Biochemist: The target is an AraC family transcriptional regulator from the Bacteroidota/Chlorobiota group: MNIRIKNMVCDRCLLTVSRIFDELKINLSSLKLGEAVTDRETIPNSIFNKLKSKLSESGFEIIEDKNEVLVNSLKLELMKLARSEASPETRQKLSEHITKKFNRDYNSLAAIFSEMEMTTIGKYFIAQKVEYVKELLEYGELTLSEIAYRLGYSSVSHLSSQFKQLTGITPSAYKISPKTTRQPLDKV

The starting binder is a nanobody, numbered sequentially: QVQLVESGGGLVQAGGSLRLSCAASGNISSLHRMGWYRQTPGSQRELVATIEYTAYNYAGNTNYVDSVKGRFTISGDNAKNTVYLQMSSLKPEDTAVYYCNLLNVDRREGRLLKYWGQGTQVTVSS

The predicted pose of the binder on its target:
């Protein structure tokens, strides 16, 4: 049985969701961000309702609407791309990747995304890149130049401008005094 | 790519104690869960105890099956990627093969990967 799960967007979510399935004695053949695959084709309704309830207690939600499933899949792909060394540098390259990955017209996908999320695919993608920059700054292993290069920024100035636009401070200021204002990936 | 090496099993009299160890090696994520399952012939593997590793230590996120609460304690050693199961007040019903388990978070692929040890026999005589 393939189960699609909303708000399952962080690495720690994998462990939390796994524990919930274990508590209900539901064996998984696969667990990925946003998707759990069970060993069995069916789950008794009473167990499935307990699963929904326990997931909800941890802020997760089983997705049944087709457009919501699609939007959740878009969000997960955009988060993956934002963290990738092959991250698209332009809206054209982002559009091409999304069209190829989902095998659907980009304008159609963008319309559904904007309707449901009240933001654009492009804005969401940039927000995910900035969240990843925060993470890299907190680790302290990379220079701003190395971060800019890795994430496809044209310069440190480009990275700094975009980061400041979204967070209100420069990456250098953030690195010296990291904030606890970093948001969960599902809230960006 | 990940190996789990169990030790500490054996024969013990009822009321006795044993300490199981599981050392994990290889490509281990900063986010993972380790624990112990047990199995008797003809049964499915049963959860015994688990502990989660967060970015800096084995935090207090432990879980126990009801039948071992108060008798078994799971703990971890960050420096060695090793977890321990301290078993006290052992009963004949605790006789089983004990398997170490690792749930490893693959951050690149956003996946949970599952690994098992080879198992160690625990036998509790009356």
């Amino acid at each position: 049985m393939n189960i699609r799960i909303k708000n399952m967007v962080c690495d720690r979510c994998l462990l939390t969701v796994s524990r919930i399935f274990d508590e209900l004695k539901i064996n998984l053949s696969s667990l990925k961000l946003g998707e759990a695959v069970t060993d069995r084709e069916t789950i008794p309704n009473s167990i499935f309702n307990k699963l929904k309830s326990k997931l909800s207690e941890s802020g997760f939600e089983i997705i049944e609407d087709k457009n919501e499933v699609l939007v959740n899949s878009l969000k997960l792909e955009l988060m993956k791309l934002a963290r990738s060394e092959a991250s698209p540098e332009t809206r054209q390259k982002l559009s091409e990747h999304i069209t190829k990955k989902f095998n659907r017209d980009y304008n159609s996908l963008a319309a559904i995304f904007s309707e449901m999320e009240m933001t654009t695919i492009g804005k969401y993608f940039i927000a995910q890149k900035v969240e990843y920059v925060k993470e890299l700054l907190e680790y302290g292993e990379l220079t701003l130049s190395e971060i800019a290069y890795r994430l496809g920024y044209s310069s440190v100035s480009h990275l700094s401008s975009q980061f400041k636009q979204l967070t209100g401070i420069t990456p250098s200021a953030y690195k010296i005094s990291p904030k606890t204002t970093r948001q969960p990936l599902d809230k960006v | 790519q990940v190996q789990l090496v169990e030790s500490g099993g054996g024969l013990v009299q009822a009321g006795g104690s044993l300490r199981l160890s599981c050392a994990a090696s290889g490509n281990i994520s900063s986010l993972h869960r380790m624990g112990w399952y047990r199995q008797t012939p003809g049964s499915q593997r049963e959860l015994v105890a688990t502990i989660e590793y967060t970015a800096y230590n084995y935090a207090g996120n432990t879980n126990y099956v009801d039948s071992v609460k108060g008798r078994f304690t799971i703990s971890g050693d960050n420096a060695k990627n090793t977890v321990y199961l301290q078993m006290s007040s052992l009963k004949p019903e605790d006789t089983a093969v004990y398997y170490c388990n690792l749930l490893n978070v693959d951050r690149r692929e956003g996946r949970l990967l599952k690994y098992w040890g080879q198992g160690t026999q625990v036998t509790v005589s009356s």

Where do they meet?

Structural biologist: Every structure and every gain or loss here is a computational estimate, not a measurement. The site is a target helix carrying Leu14 and Leu15 among charged Asp11, Arg12, Arg19 and Asp22, beside a strand around Leu31. All three of the binder's CDR loops touch it.

Biochemist: Take Arg107 to Leu, Gly110 to Asp and Leu112 to Asn, in CDR3. Tighter, looser or the same?

Structural biologist: Much looser, by prediction, with no reliable pose. Arg107 forms a salt bridge with target Asp11, which leucine cannot. Gly110 and Leu112 make backbone hydrogen bonds to target Leu33 and Leu31, and Leu112 packs against target Leu14 and Leu31. Polar asparagine probably suits that greasy patch poorly, though any of the mutations could contribute.

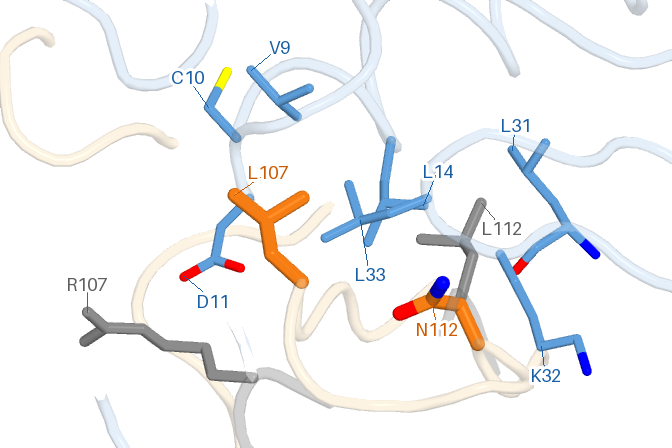
Arg107 to Leu and Leu112 to Asn, overlaid on the starting pose near target Asp11, Leu14 and Leu31, with old side chains gray, new ones orange and target residues blue. Here and below, any dashes link polar atoms that lie close in one sampled model; some don't hold up in repeat predictions, and the text doesn't count them.

Biochemist: What do Leu112 to Arg and Lys114 to Arg do to binding?

Structural biologist: Predicted binding becomes far weaker, with no dependable pose. Lys114 only grazes target Leu28 and stays positive, so the likelier cause is a charge at 112, among the target's leucines.

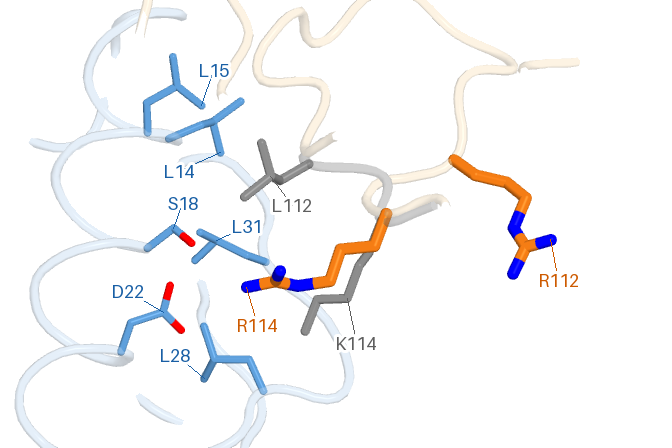
Leu112 to Arg and Lys114 to Arg, overlaid on the starting pose near target Leu14, Leu28 and Leu31.

Biochemist: Is Glu52 to Arg with Arg111 to Gly favourable?

Structural biologist: No, it is predicted to be strongly unfavourable, and the pose becomes uncertain. Glu52, in CDR2, packs on target Leu15 and pairs with Arg19, so arginine there plausibly turns attraction into repulsion. Glycine also removes the side chain resting on target Lys32.

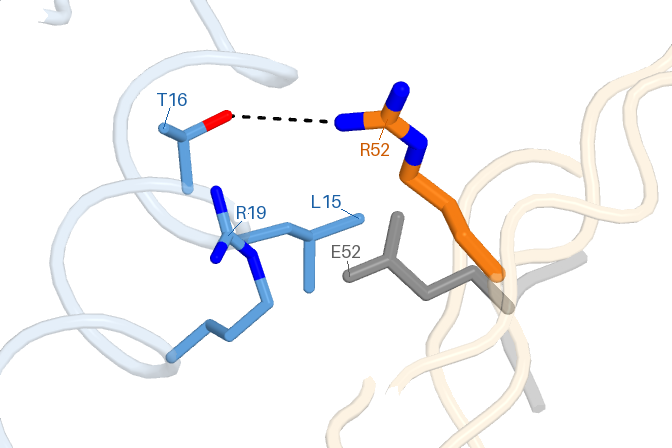
Glu52 to Arg beside target Leu15 and Arg19.

Biochemist: Your verdict on Leu31 to Thr, Glu52 to Asp and Thr54 to Tyr?

Structural biologist: Tighter, as modelled, and this becomes the working design. In CDR1, Thr31 keeps contact with target Asp11 and trades Arg12 for Leu15. Asp52 leaves Leu15 but preserves the Arg19 salt bridge. Where Thr54 hardly reaches target Arg12, the larger Tyr54 packs on both Arg12 and Leu15. Binder Thr50 and Asn63 also engage Arg19, while Val105 loses Leu15. The tyrosine's added surface may help, but the credit is shared.

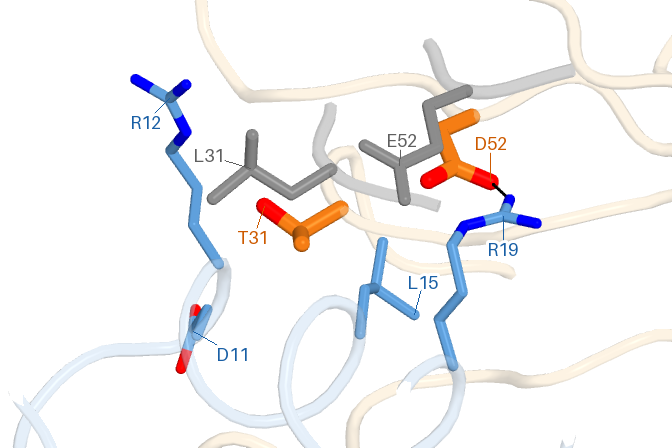
Leu31 to Thr and Glu52 to Asp near target Asp11, Arg12, Leu15 and Arg19.

Biochemist: What follows from Tyr56 to Arg and Arg107 to Ser?

Structural biologist: Computed binding becomes stronger, so both carry forward. Position 56 gives up its packing on target Tyr139. Ser107 hydrogen-bonds to target Asp11 in place of the salt bridge. Arg107 also lies near target Arg83, so relief of that repulsion may offset the losses.

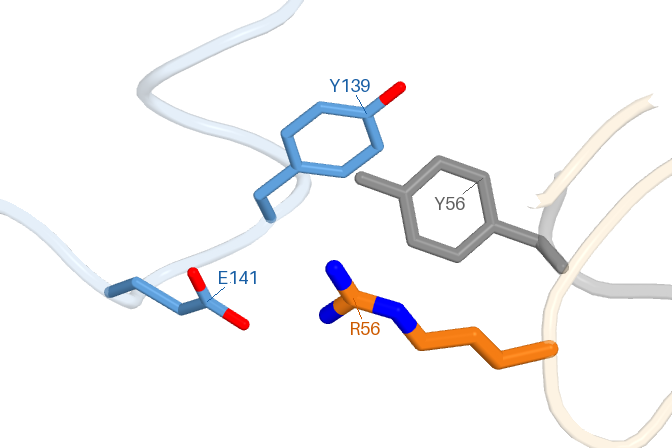
Tyr56 to Arg near target Tyr139 and Glu141.

Biochemist: Do Val105 to Thr, Gly110 to Ala and Leu112 to Asp help?

Structural biologist: No, predicted binding suffers badly, and no convincing pose emerges. Val105 packs on target Asp11 and Leu14, next to Leu112. Threonine and aspartate bring a hydroxyl and a charge to that patch, where burying them is probably costly. Alanine's effect at the target Leu33 backbone bond cannot be separated out.

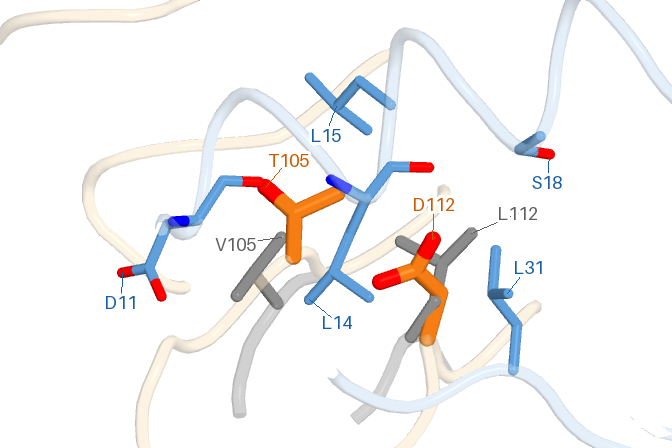
Val105 to Thr and Leu112 to Asp, overlaid on the working design's pose near target Asp11, Leu14 and Leu31.

Biochemist: Leu103 to Ala with Leu113 to Tyr: tighter, looser or unchanged?

Structural biologist: Tighter in the prediction, making this the working design. Leu103 only brushes target Leu15 and Ser18, Ala103 only Leu15, and neither residue at 113 holds a steady contact, so these positions don't directly explain it. Elsewhere, framework Gln44 gains packing and a hydrogen bond with target Lys25, Asp52 reaches Leu15, and Thr50 loses its Arg19 bond. The binder may seat slightly differently.

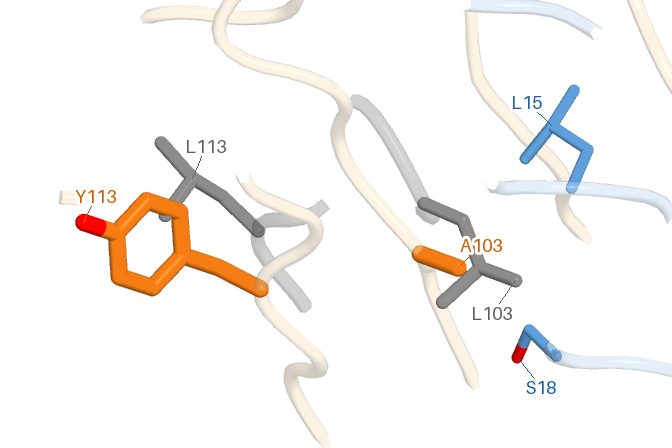
Leu103 to Ala and Leu113 to Tyr, with target Leu15 and Ser18.

Biochemist: What is the consequence of reverting Ala103 to Leu and Ser107 to Arg?

Structural biologist: Binding is predicted to weaken. Arg107 regains the salt bridge with target Asp11 and Leu103 brushes Ser18 again, but Gln44 loses target Lys25. Arg56, which reaches target Tyr139 in the working design, loses that too. Restoring a salt bridge does not guarantee a better interface.

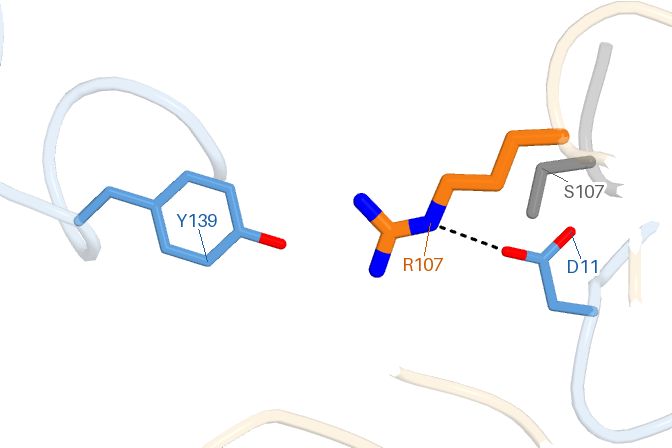
Ser107 to Arg, with target Asp11 and Tyr139.

Biochemist: Are Arg56 to Pro and Gly110 to Tyr beneficial?

Structural biologist: No, the prediction is unfavourable. Pro56 loses target Tyr139, while Tyr110 keeps the backbone bond to target Leu33 and adds packing on Leu33 and Lys80. Proline may constrain CDR2, or CDR3 may need glycine's flexibility.

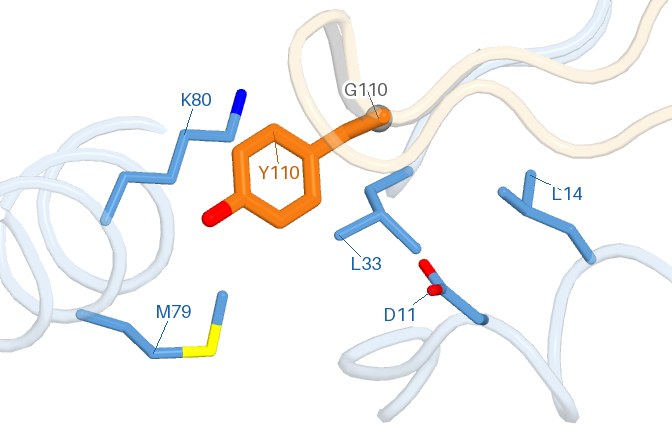
Gly110 to Tyr near target Leu33 and Lys80.

Biochemist: And the verdict on Thr31 to Trp with Arg111 to Asp?

Structural biologist: Looser, as computed. Trp31 keeps target Asp11 and reaches Arg12 and Asp186, but leaves Leu15, as does Asp52. Asp111 still touches target Lys32 and removes a like-charge pairing, yet loses Arg111's hydrogen bond to target Ser30. Those losses may outweigh the better charge match.

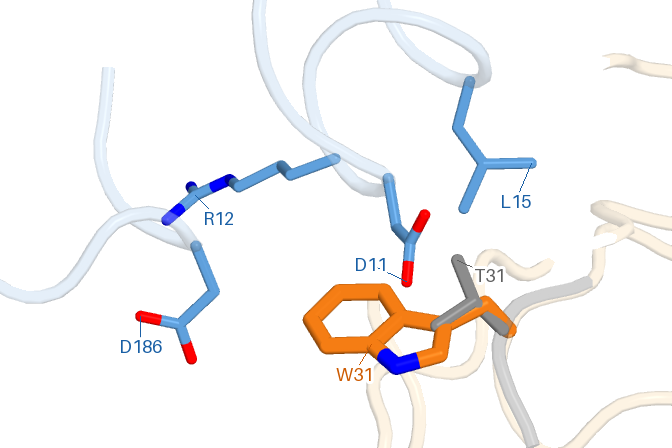
Thr31 to Trp among target Asp11, Arg12, Leu15 and Asp186.

Biochemist: How do His32 to Phe and Leu112 to Phe affect binding?

Structural biologist: It becomes far weaker in the model. Binder position 32 just skims target Leu15 either way. Phe112 keeps leucine's backbone bond and its contacts, which now cover target Leu14, Leu15, Ser18 and Leu31. However, Gln44 loses target Lys25 and Arg111 its bond to Ser30. A bulkier ring may shift the binder, but the contacts don't fully explain so large a drop.

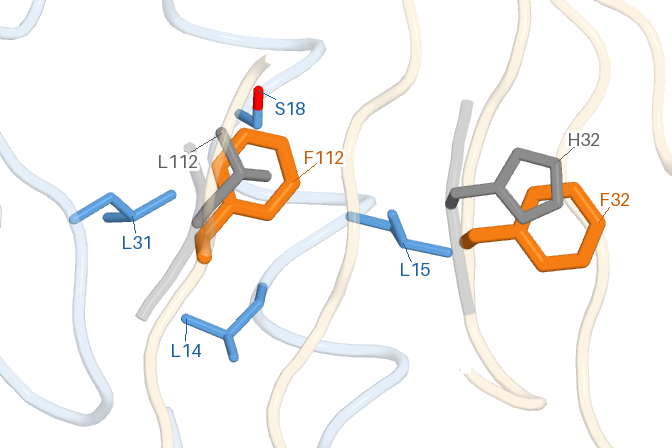
Leu112 to Phe and His32 to Phe near target Leu14, Leu15, Ser18 and Leu31.

Biochemist: Is Asp52 to Arg with Val105 to Gly a favourable change?

Structural biologist: No, the predicted loss is large, with no trustworthy pose. Arginine again replaces the acidic partner of target Arg19, and glycine strips away the side chain packing on target Asp11, Leu14 and Leu15. Either could be enough.

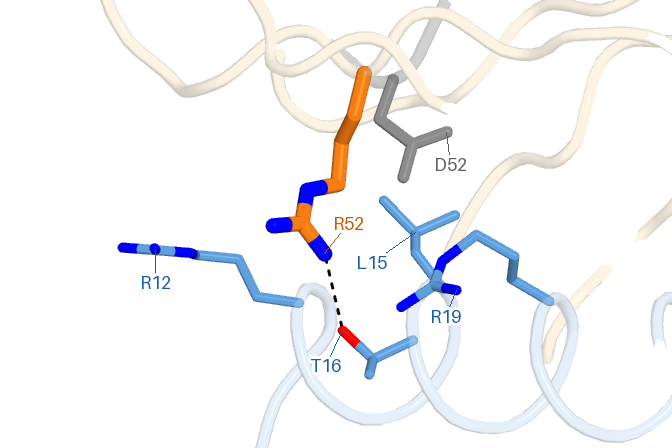
Asp52 to Arg near target Leu15 and Arg19.

Biochemist: Tighter or looser with Arg33 to Trp, Arg108 to Lys and Lys114 to Ser?

Structural biologist: Much looser, by prediction. Arg33 hydrogen-bonds to the backbone of target Leu15 and packs on Leu15 and Arg19, despite Arg19's like charge. Trp33 touches Ser18 and Arg19 but loses Leu15. Ser114 drops the salt bridge Lys114 now makes with target Asp22, while position 108 stays marginal at target Lys80. Thr50 regains Arg19, but Gln44 loses Lys25 and Leu112 loses Ser18. The missing polar anchors probably matter.

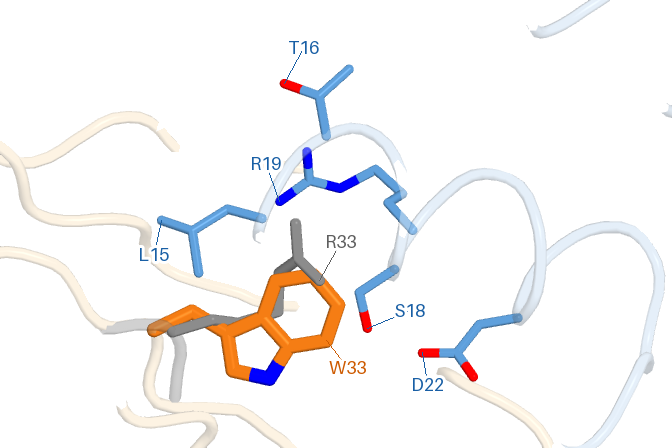
Arg33 to Trp near target Leu15, Ser18 and Arg19.

Biochemist: What happens with Arg33 to Ile, Arg108 to Asn and Leu112 to Lys?

Structural biologist: Predicted binding weakens greatly, leaving no credible pose. Isoleucine's side chain cannot hydrogen-bond to target Leu15, and lysine puts a charge against the leucine patch. Arg108 scarcely contacts the target, so it is the least likely cause.

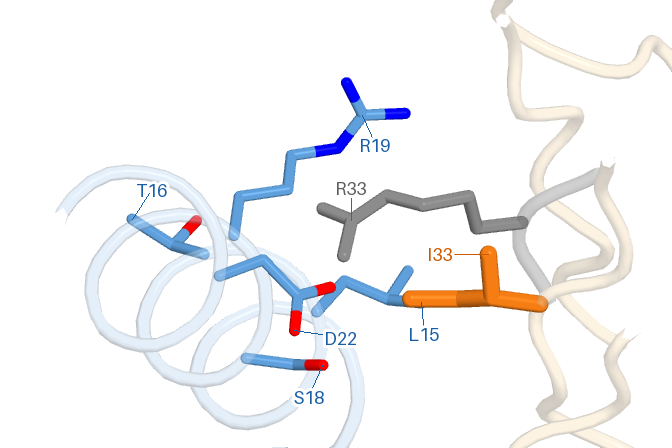
Arg33 to Ile near target Leu15 and Arg19.

Biochemist: Is Gly110 to Gln with Arg111 to Tyr an improvement?

Structural biologist: No, it is computed to be unfavourable. Gln110 keeps the backbone bond to target Leu33, packs on Leu33 and Lys80, and hydrogen-bonds to the backbone of Leu76. Tyr111 stays on target Lys32 but, like Asp111, loses the Ser30 bond, which may matter more than the additions.

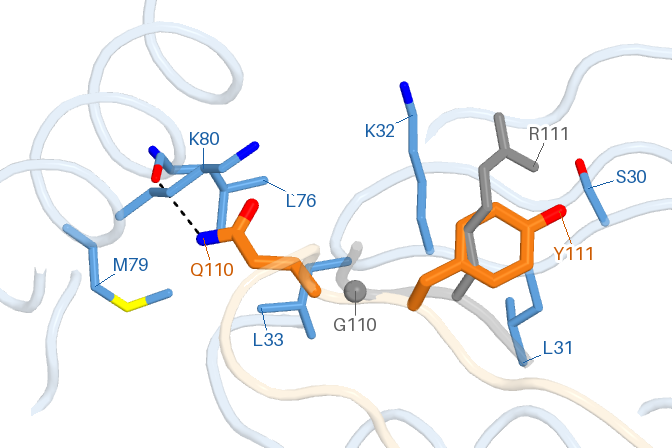
Gly110 to Gln and Arg111 to Tyr near target Ser30, Lys32, Leu33, Leu76 and Lys80.

Biochemist: Which design comes out best?

Structural biologist: The one carrying Leu31 to Thr, Glu52 to Asp, Thr54 to Tyr, Tyr56 to Arg, Leu103 to Ala, Arg107 to Ser and Leu113 to Tyr. It is predicted to bind far better than the start, with a confidently modelled interface: QVQLVESGGGLVQAGGSLRLSCAASGNISSTHRMGWYRQTPGSQRELVATIDYYARNYAGNTNYVDSVKGRFTISGDNAKNTVYLQMSSLKPEDTAVYYCNLANVDSREGRLYKYWGQGTQVTVSS

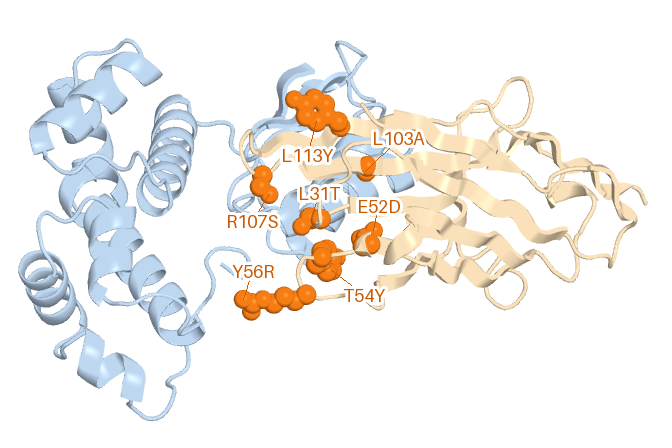
The final complex, with the target pale blue, the binder pale orange and side chains that differ from the start as orange spheres.

Biochemist: So what does this target want from a binder?

Structural biologist: Mutations always come in groups here, so single-position preferences are inferences. The predictions favour aliphatic Leu112 and Val105 against the target's leucine patch, with Gly110 and Leu112 pairing their backbones with target Leu33 and Leu31. They favour an acid at 52 for target Arg19, Arg33 bonded to the Leu15 backbone, and Thr31 and Tyr54 covering Leu15. Around that core, binder Ser107 meets target Asp11, Arg111 meets Ser30, Lys114 and Tyr37 meet Asp22, Gln44 meets Lys25, and Arg56 meets Tyr139.

They disfavour polar, charged or aromatic residues at 112, arginine at 52, a shrunken or polar 105, and hydrophobic replacements for Arg33. Larger side chains at 110 can add contacts, but none of those mutants improves predicted binding.